# Antibody replacements at a helical site on a DUF3240 protein

The starting design is an antibody Fv that sits across helices and an adjoining loop of a DUF3240 domain-containing protein.

Target: MKLLIITAVSAFEKEIKSILRKAEVKVFSYQEVKGFRDNSEESVGSNWFAGETNERESLLFYAFVKKENVDHVFSLVEKFNNGQETLSKVHLVVMDIERSI

Starting design: VH: EVQLVESGGGLVQPGGSLRLSCAASGFTVSSYWINWVRQAPGKGLEWVGQILLFEDVNTTHYAESVKGRFTISRDDSKNSLYLQMNSLKTEDTAVYYCARANLDYGFGFDYWGQGTTVTVSS VL: DIVMTQTPLSLSVTPGQPASISCKSSQSLVGYFGNNYLNWVLQKPGQSPQRLIYEASNRFSGVPDRFSGSGSGTDFTLKISRVEAEDVGVYYCMQTYTPETFGQGTKLEIK

Prefixes H: and L: mark the antibody's heavy and light chains, and unprefixed residues belong to the target. Numbering is sequential along each chain. All structures and binding effects here are predicted by computation, not measured.

CDR-H2 lies against the stretch from Lys14 to Lys22, while CDR-H3 and the light chain cover Asp71 to Gly83. H:Trp33 and H:Phe107 rest against Lys79, which forms a salt bridge with L:Glu100. Each candidate is made from and compared with the reference, the best design so far.

## Candidate 1

H:Leu103Pro, L:Val30Leu and L:Pro99Arg together score far below the starting design. No reliable pose emerges, so contacts cannot explain the drop. H:Leu103 originally touches His72 and Leu76, and proline may distort its loop.

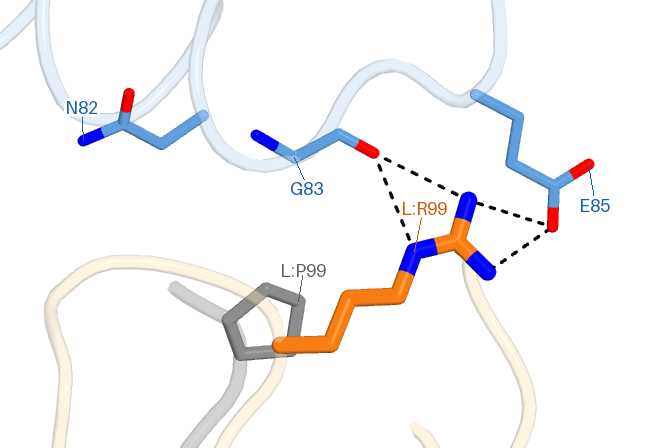
L:Pro99Arg with Asn82, Gly83 and Glu85, showing the old side chain in gray, the new in orange and the target in blue. Throughout, dashed lines are the polar contacts of just the one model drawn; only those that persist from model to model count as bonds in the text.

## Candidate 2

L:Pro99Arg alone scores above the starting design and becomes the reference. Proline only rests against Gly83, whereas arginine also hydrogen-bonds to that backbone and forms a salt bridge with Glu85. A long, positive side chain plausibly suits this acidic loop, even though H:Glu64 now lies near Glu85 and H:Asp104 loses its hydrogen bond to His72.

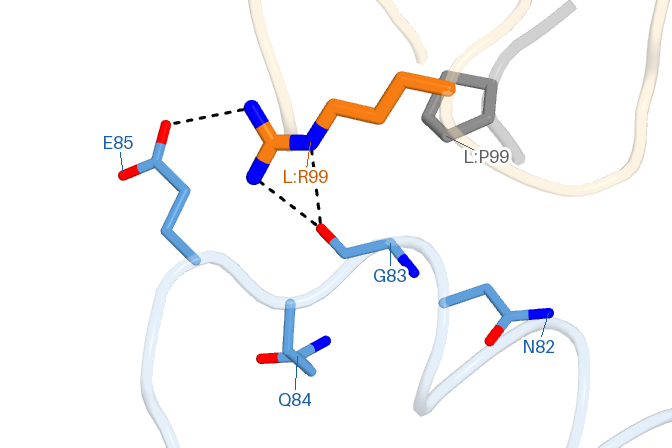
L:Pro99Arg beside Asn82, Gly83, Gln84 and Glu85.

## Candidate 3

With H:Leu53Gly, H:Leu103Arg and L:Tyr32Pro, the design scores far below the reference. Its placement is too uncertain to interpret. The old side chains all meet hydrophobic surface, including Ile19, Leu76 and Phe74 respectively, so lost packing is a possible cause.

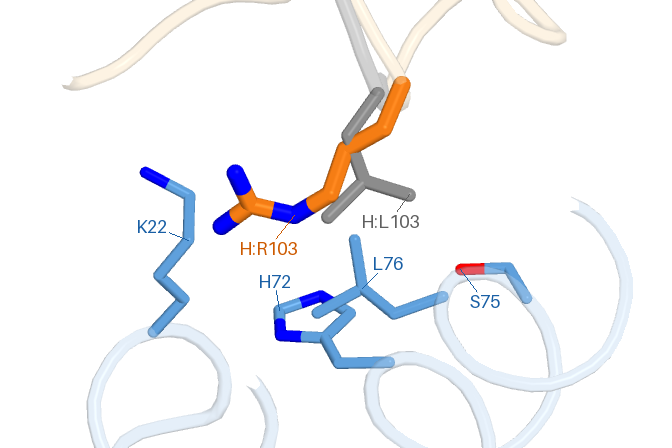
H:Leu103Arg with Lys22, His72, Ser75 and Leu76.

## Candidate 4

The pair H:Phe54Trp and L:Arg99Lys scores below the reference. Tryptophan lies against Glu15, Ile19 and Phe80, replacing phenylalanine's contacts with Ser18, Lys22 and Leu76. Lysine keeps arginine's charge but loses its hold on Gly83 and Glu85. Either replacement could be responsible.

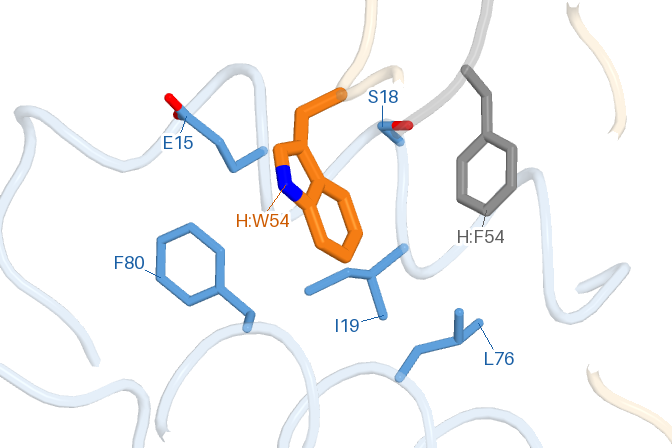
H:Phe54Trp with Glu15, Ser18, Ile19, Leu76 and Phe80, the old binder overlaid on the new pose.

## Candidate 5

Combining H:Ser31Tyr with L:Glu100Asp gives a score below the reference. The backbone hydrogen bond to Lys22 and the salt bridge to Lys79 both survive, leaving no clear explanation. The shorter aspartate may reach Lys79 less comfortably.

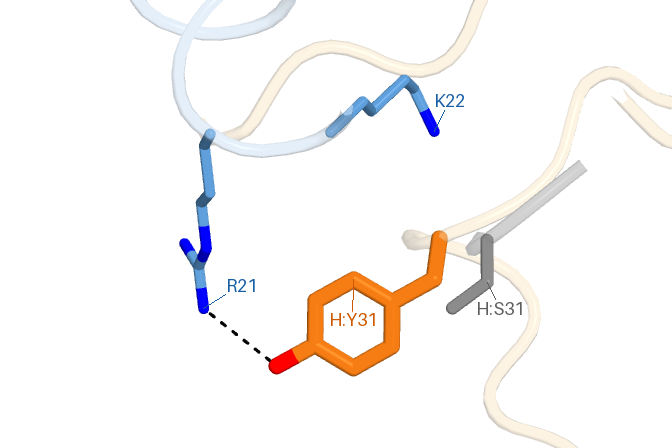
H:Ser31Tyr beside Arg21 and Lys22.

## Candidate 6

H:Ser31Gln, L:Phe33His and L:Glu100Gln score far below the reference. The backbone bond to Lys22 persists, but histidine keeps only Asp71 and loses Phe74. Neutral L:Gln100 cannot form a salt bridge and hardly reaches Lys79. Both light-chain losses may contribute.

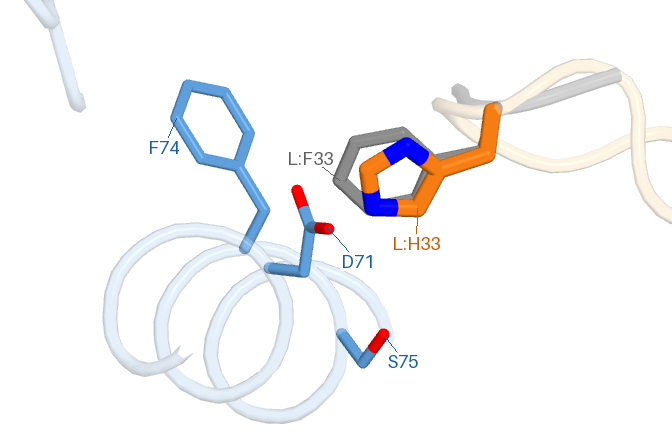
L:Phe33His with Asp71, Phe74 and Ser75.

## Candidate 7

The design carrying H:Trp33Tyr, H:Asn102Asp and L:Phe33Leu scores above the reference and takes its place. Tyrosine touches Leu76 and Lys79, where the previous reference's tryptophan meets only Lys79. Leucine preserves the packing against Asp71 and Phe74, so a ring seems unnecessary there. H:Asp102 makes no lasting contact, while L:Tyr32 gains a hydrogen bond to Asn81. No replacement can be credited alone.

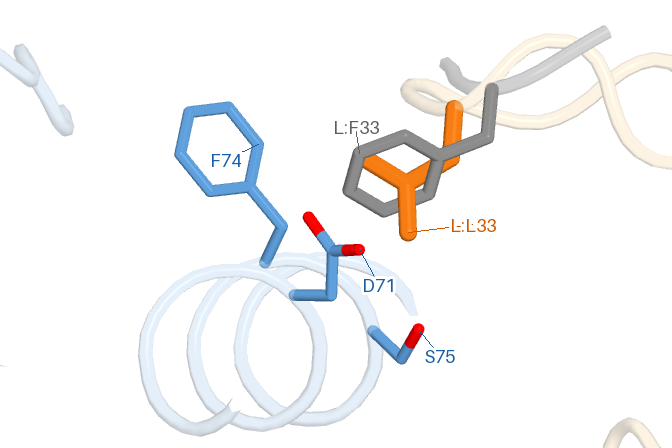
L:Phe33Leu with Asp71, Phe74 and Ser75.

## Candidate 8

L:Leu33Phe with L:Glu100Gln scores far below the reference. Phenylalanine meets the same residues as leucine, but glutamine again gives up the Lys79 salt bridge. Elsewhere, H:Glu55 loses its bridge to Arg21 and H:Asp102 gains one to Lys22. Since Phe74 stays covered this time, the missing charge opposite Lys79 is the likelier cause.

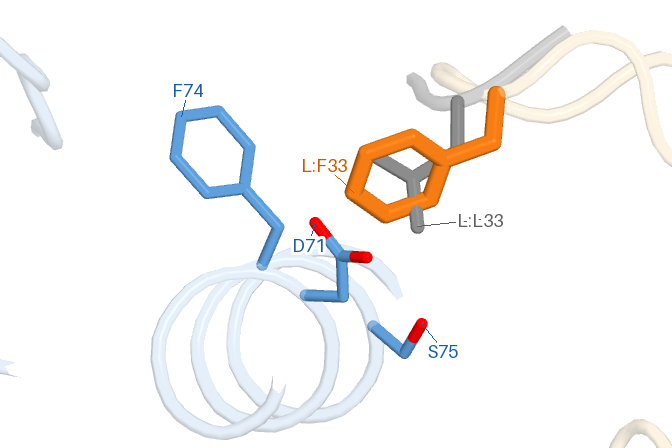
L:Leu33Phe with Asp71, Phe74 and Ser75.

## Candidate 9

H:Leu53Ile scores about level with the reference and is not kept. Leucine rests against Glu15, whereas isoleucine only grazes Glu15 and Ser18, suggesting that this packing contributes little.

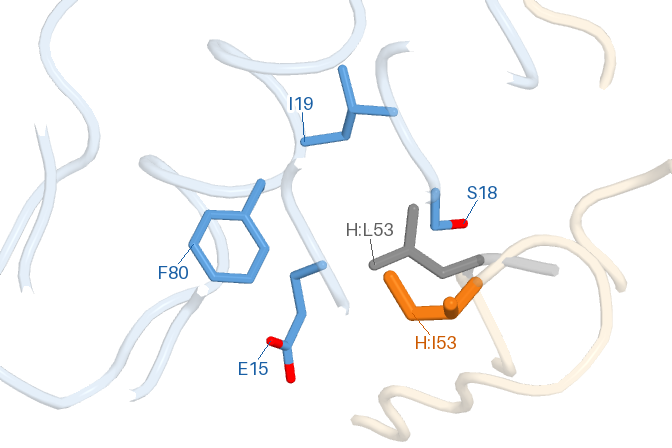
H:Leu53Ile near Glu15, Ser18, Ile19 and Phe80.

## Candidate 10

Together, H:Phe107Tyr and L:Gly31His score far below the reference. Without a dependable pose, the cause stays open. A hydroxyl may fit poorly where phenylalanine meets Ser75, Leu76 and Lys79, or histidine may crowd the loop where glycine skims Glu78.

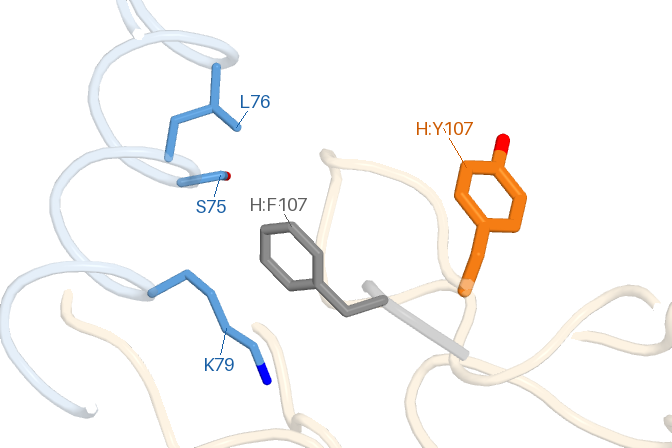
H:Phe107Tyr with Ser75, Leu76 and Lys79, the variant overlaid on the earlier design's pose.

## Candidate 11

H:Ser31Thr and L:Arg99Lys leave the score essentially unchanged, and the reference stands. Threonine retains the backbone bond to Lys22, which needs no particular side chain. Unlike in candidate 4, lysine keeps the Glu85 salt bridge, so it can apparently stand in for arginine in some settings.

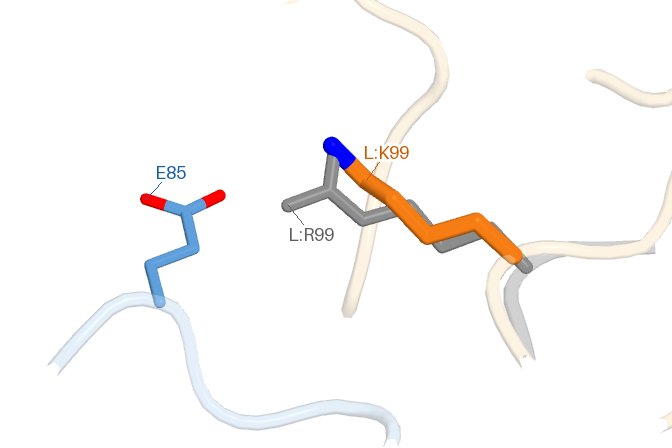
L:Arg99Lys beside Glu85.

## Candidate 12

With H:Phe54Gln and L:Thr96Asp, the score falls far below the reference. Aspartate keeps threonine's backbone bond to Lys79 and adds a salt bridge. Glutamine trades phenylalanine's packing against Lys22 for hydrogen bonds to the backbone of Ala11, Glu13 and Lys14. The antibody shifts, separating H:Ser31 from Lys22 and H:Glu55 from Arg21. The added polar contacts seemingly fail to repay that rearrangement.

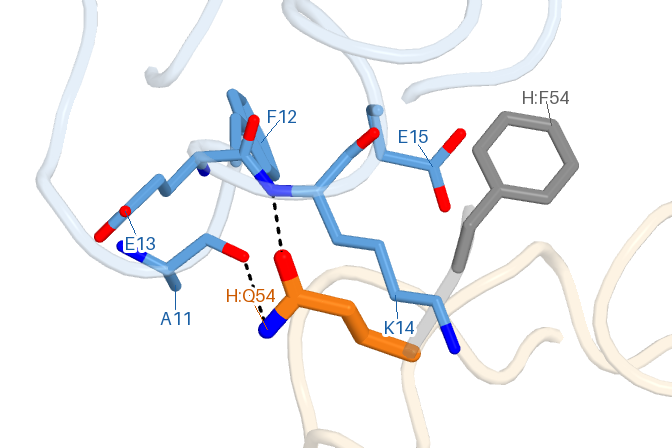
H:Phe54Gln with Ala11 through Glu15, the old binder overlaid on the new pose.

## Candidate 13

L:Tyr97Trp scores roughly on a par with the reference and is not adopted. Both residues lie against Asn82 and hydrogen-bond to it through their backbone, so the larger ring appears to add little.

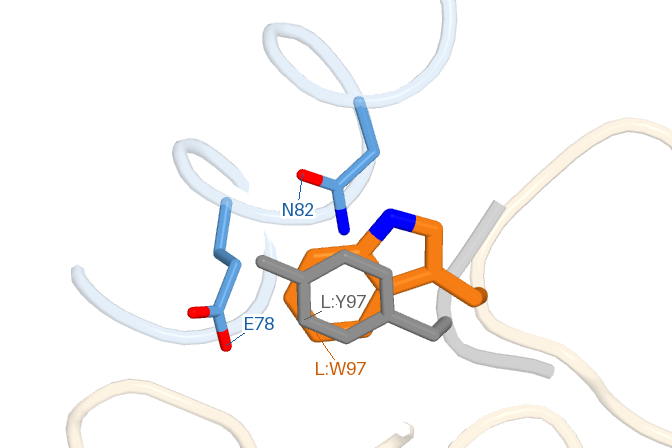
L:Tyr97Trp beside Glu78 and Asn82.

## Candidate 14

After H:Phe54Met and H:Leu103Ile, the score is about the same, so the reference stays. Methionine loses the Lys22 contact and merely brushes Ser18, while isoleucine retains His72 and Leu76 and adds Ser75. Hydrophobic substitutes seem tolerated. L:Arg99 also loses its Glu85 salt bridge without evident net cost.

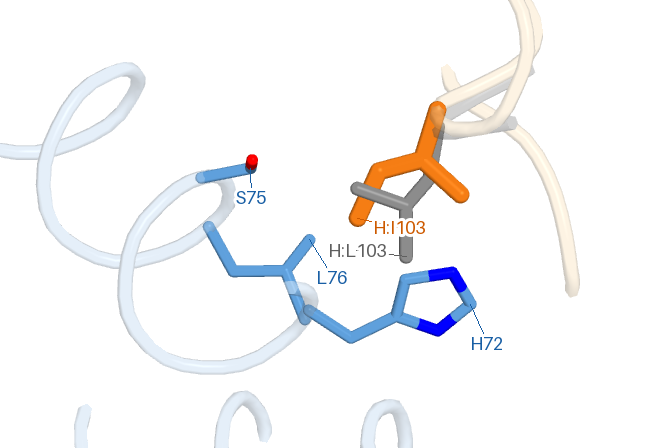
H:Leu103Ile with His72, Ser75 and Leu76.

## Candidate 15

H:Leu53Pro and L:Thr98Ser score above the reference, and both carry forward. Proline meets Lys22 where leucine met Glu15, and neighboring H:Phe54 moves from Lys22 onto Glu15, Ile19 and Phe80. Serine still touches Asn82, but exchanges threonine's hydrogen bond there for a backbone bond to Lys79.

Better burial of the phenylalanine may help. However, the replacements are not tested separately, and tryptophan reaches the same patch in the lower-scoring candidate 4.

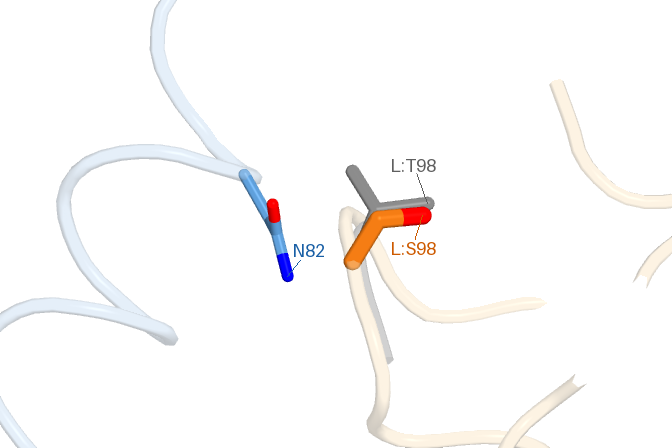
L:Thr98Ser beside Asn82.

## Candidate 16

The combination of H:Tyr33Trp, H:Asp104Thr and L:Arg99Pro scores about even with the reference and is not retained. Tryptophan covers Leu76 and Lys79 as tyrosine does, and neither residue at H:104 engages the target consistently. Proline keeps the Gly83 packing but gives up arginine's hydrogen bond and salt bridge. The contacts do not explain the tie; arginine's earlier benefit may depend on context or be offset here.

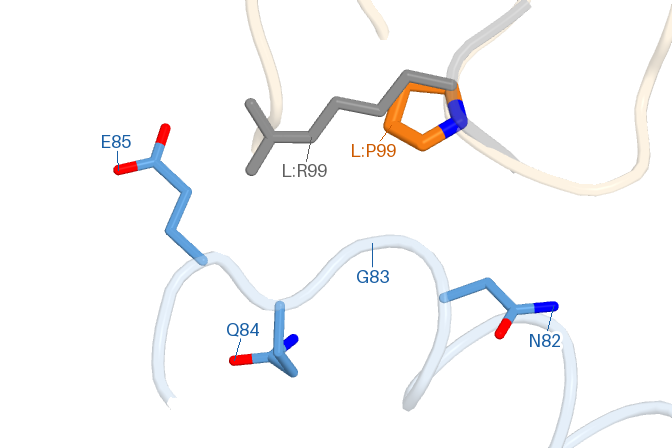
L:Arg99Pro with Asn82, Gly83, Gln84 and Glu85.

## The final design

Candidate 15 is the best overall, scoring far above the start with a confidently predicted interface. It carries H:Trp33Tyr, H:Leu53Pro, H:Asn102Asp, L:Phe33Leu, L:Thr98Ser and L:Pro99Arg.

Final design: VH: EVQLVESGGGLVQPGGSLRLSCAASGFTVSSYYINWVRQAPGKGLEWVGQILPFEDVNTTHYAESVKGRFTISRDDSKNSLYLQMNSLKTEDTAVYYCARADLDYGFGFDYWGQGTTVTVSS VL: DIVMTQTPLSLSVTPGQPASISCKSSQSLVGYLGNNYLNWVLQKPGQSPQRLIYEASNRFSGVPDRFSGSGSGTDFTLKISRVEAEDVGVYYCMQTYSRETFGQGTKLEIK

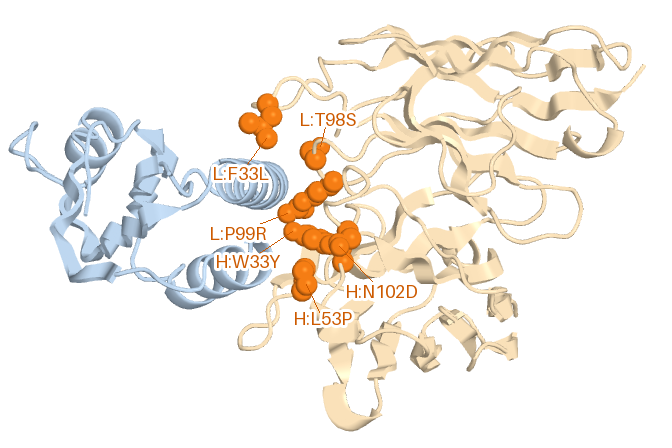
The final complex, with the target pale blue, the binder pale orange and side chains that differ from the start as orange spheres.

## What this target wants

The predictions favor an interface built around Lys79, with glutamate at L:100 pairing with its charge, aromatic rings at H:33 and H:107 alongside it, and hydrogen bonds from the CDR-L3 backbone.

Around that center they favor hydrophobic side chains: leucine or isoleucine at H:103 against His72 and Leu76, leucine at L:33 against Phe74, and phenylalanine at H:54, next to H:Pro53, against Ile19 and Phe80. Arginine at L:99 can improve predicted binding near Glu85 but is not indispensable. H:Asp102 offers another charge match, with Lys22, though its separate value is untested.

The predictions argue most consistently against neutralizing L:Glu100. Shortening it, putting polar or charged groups at H:54, H:103, H:107 or L:33, and introducing proline at H:103 or L:32 also accompany lower scores. Each of these cautions rests on candidates with several replacements.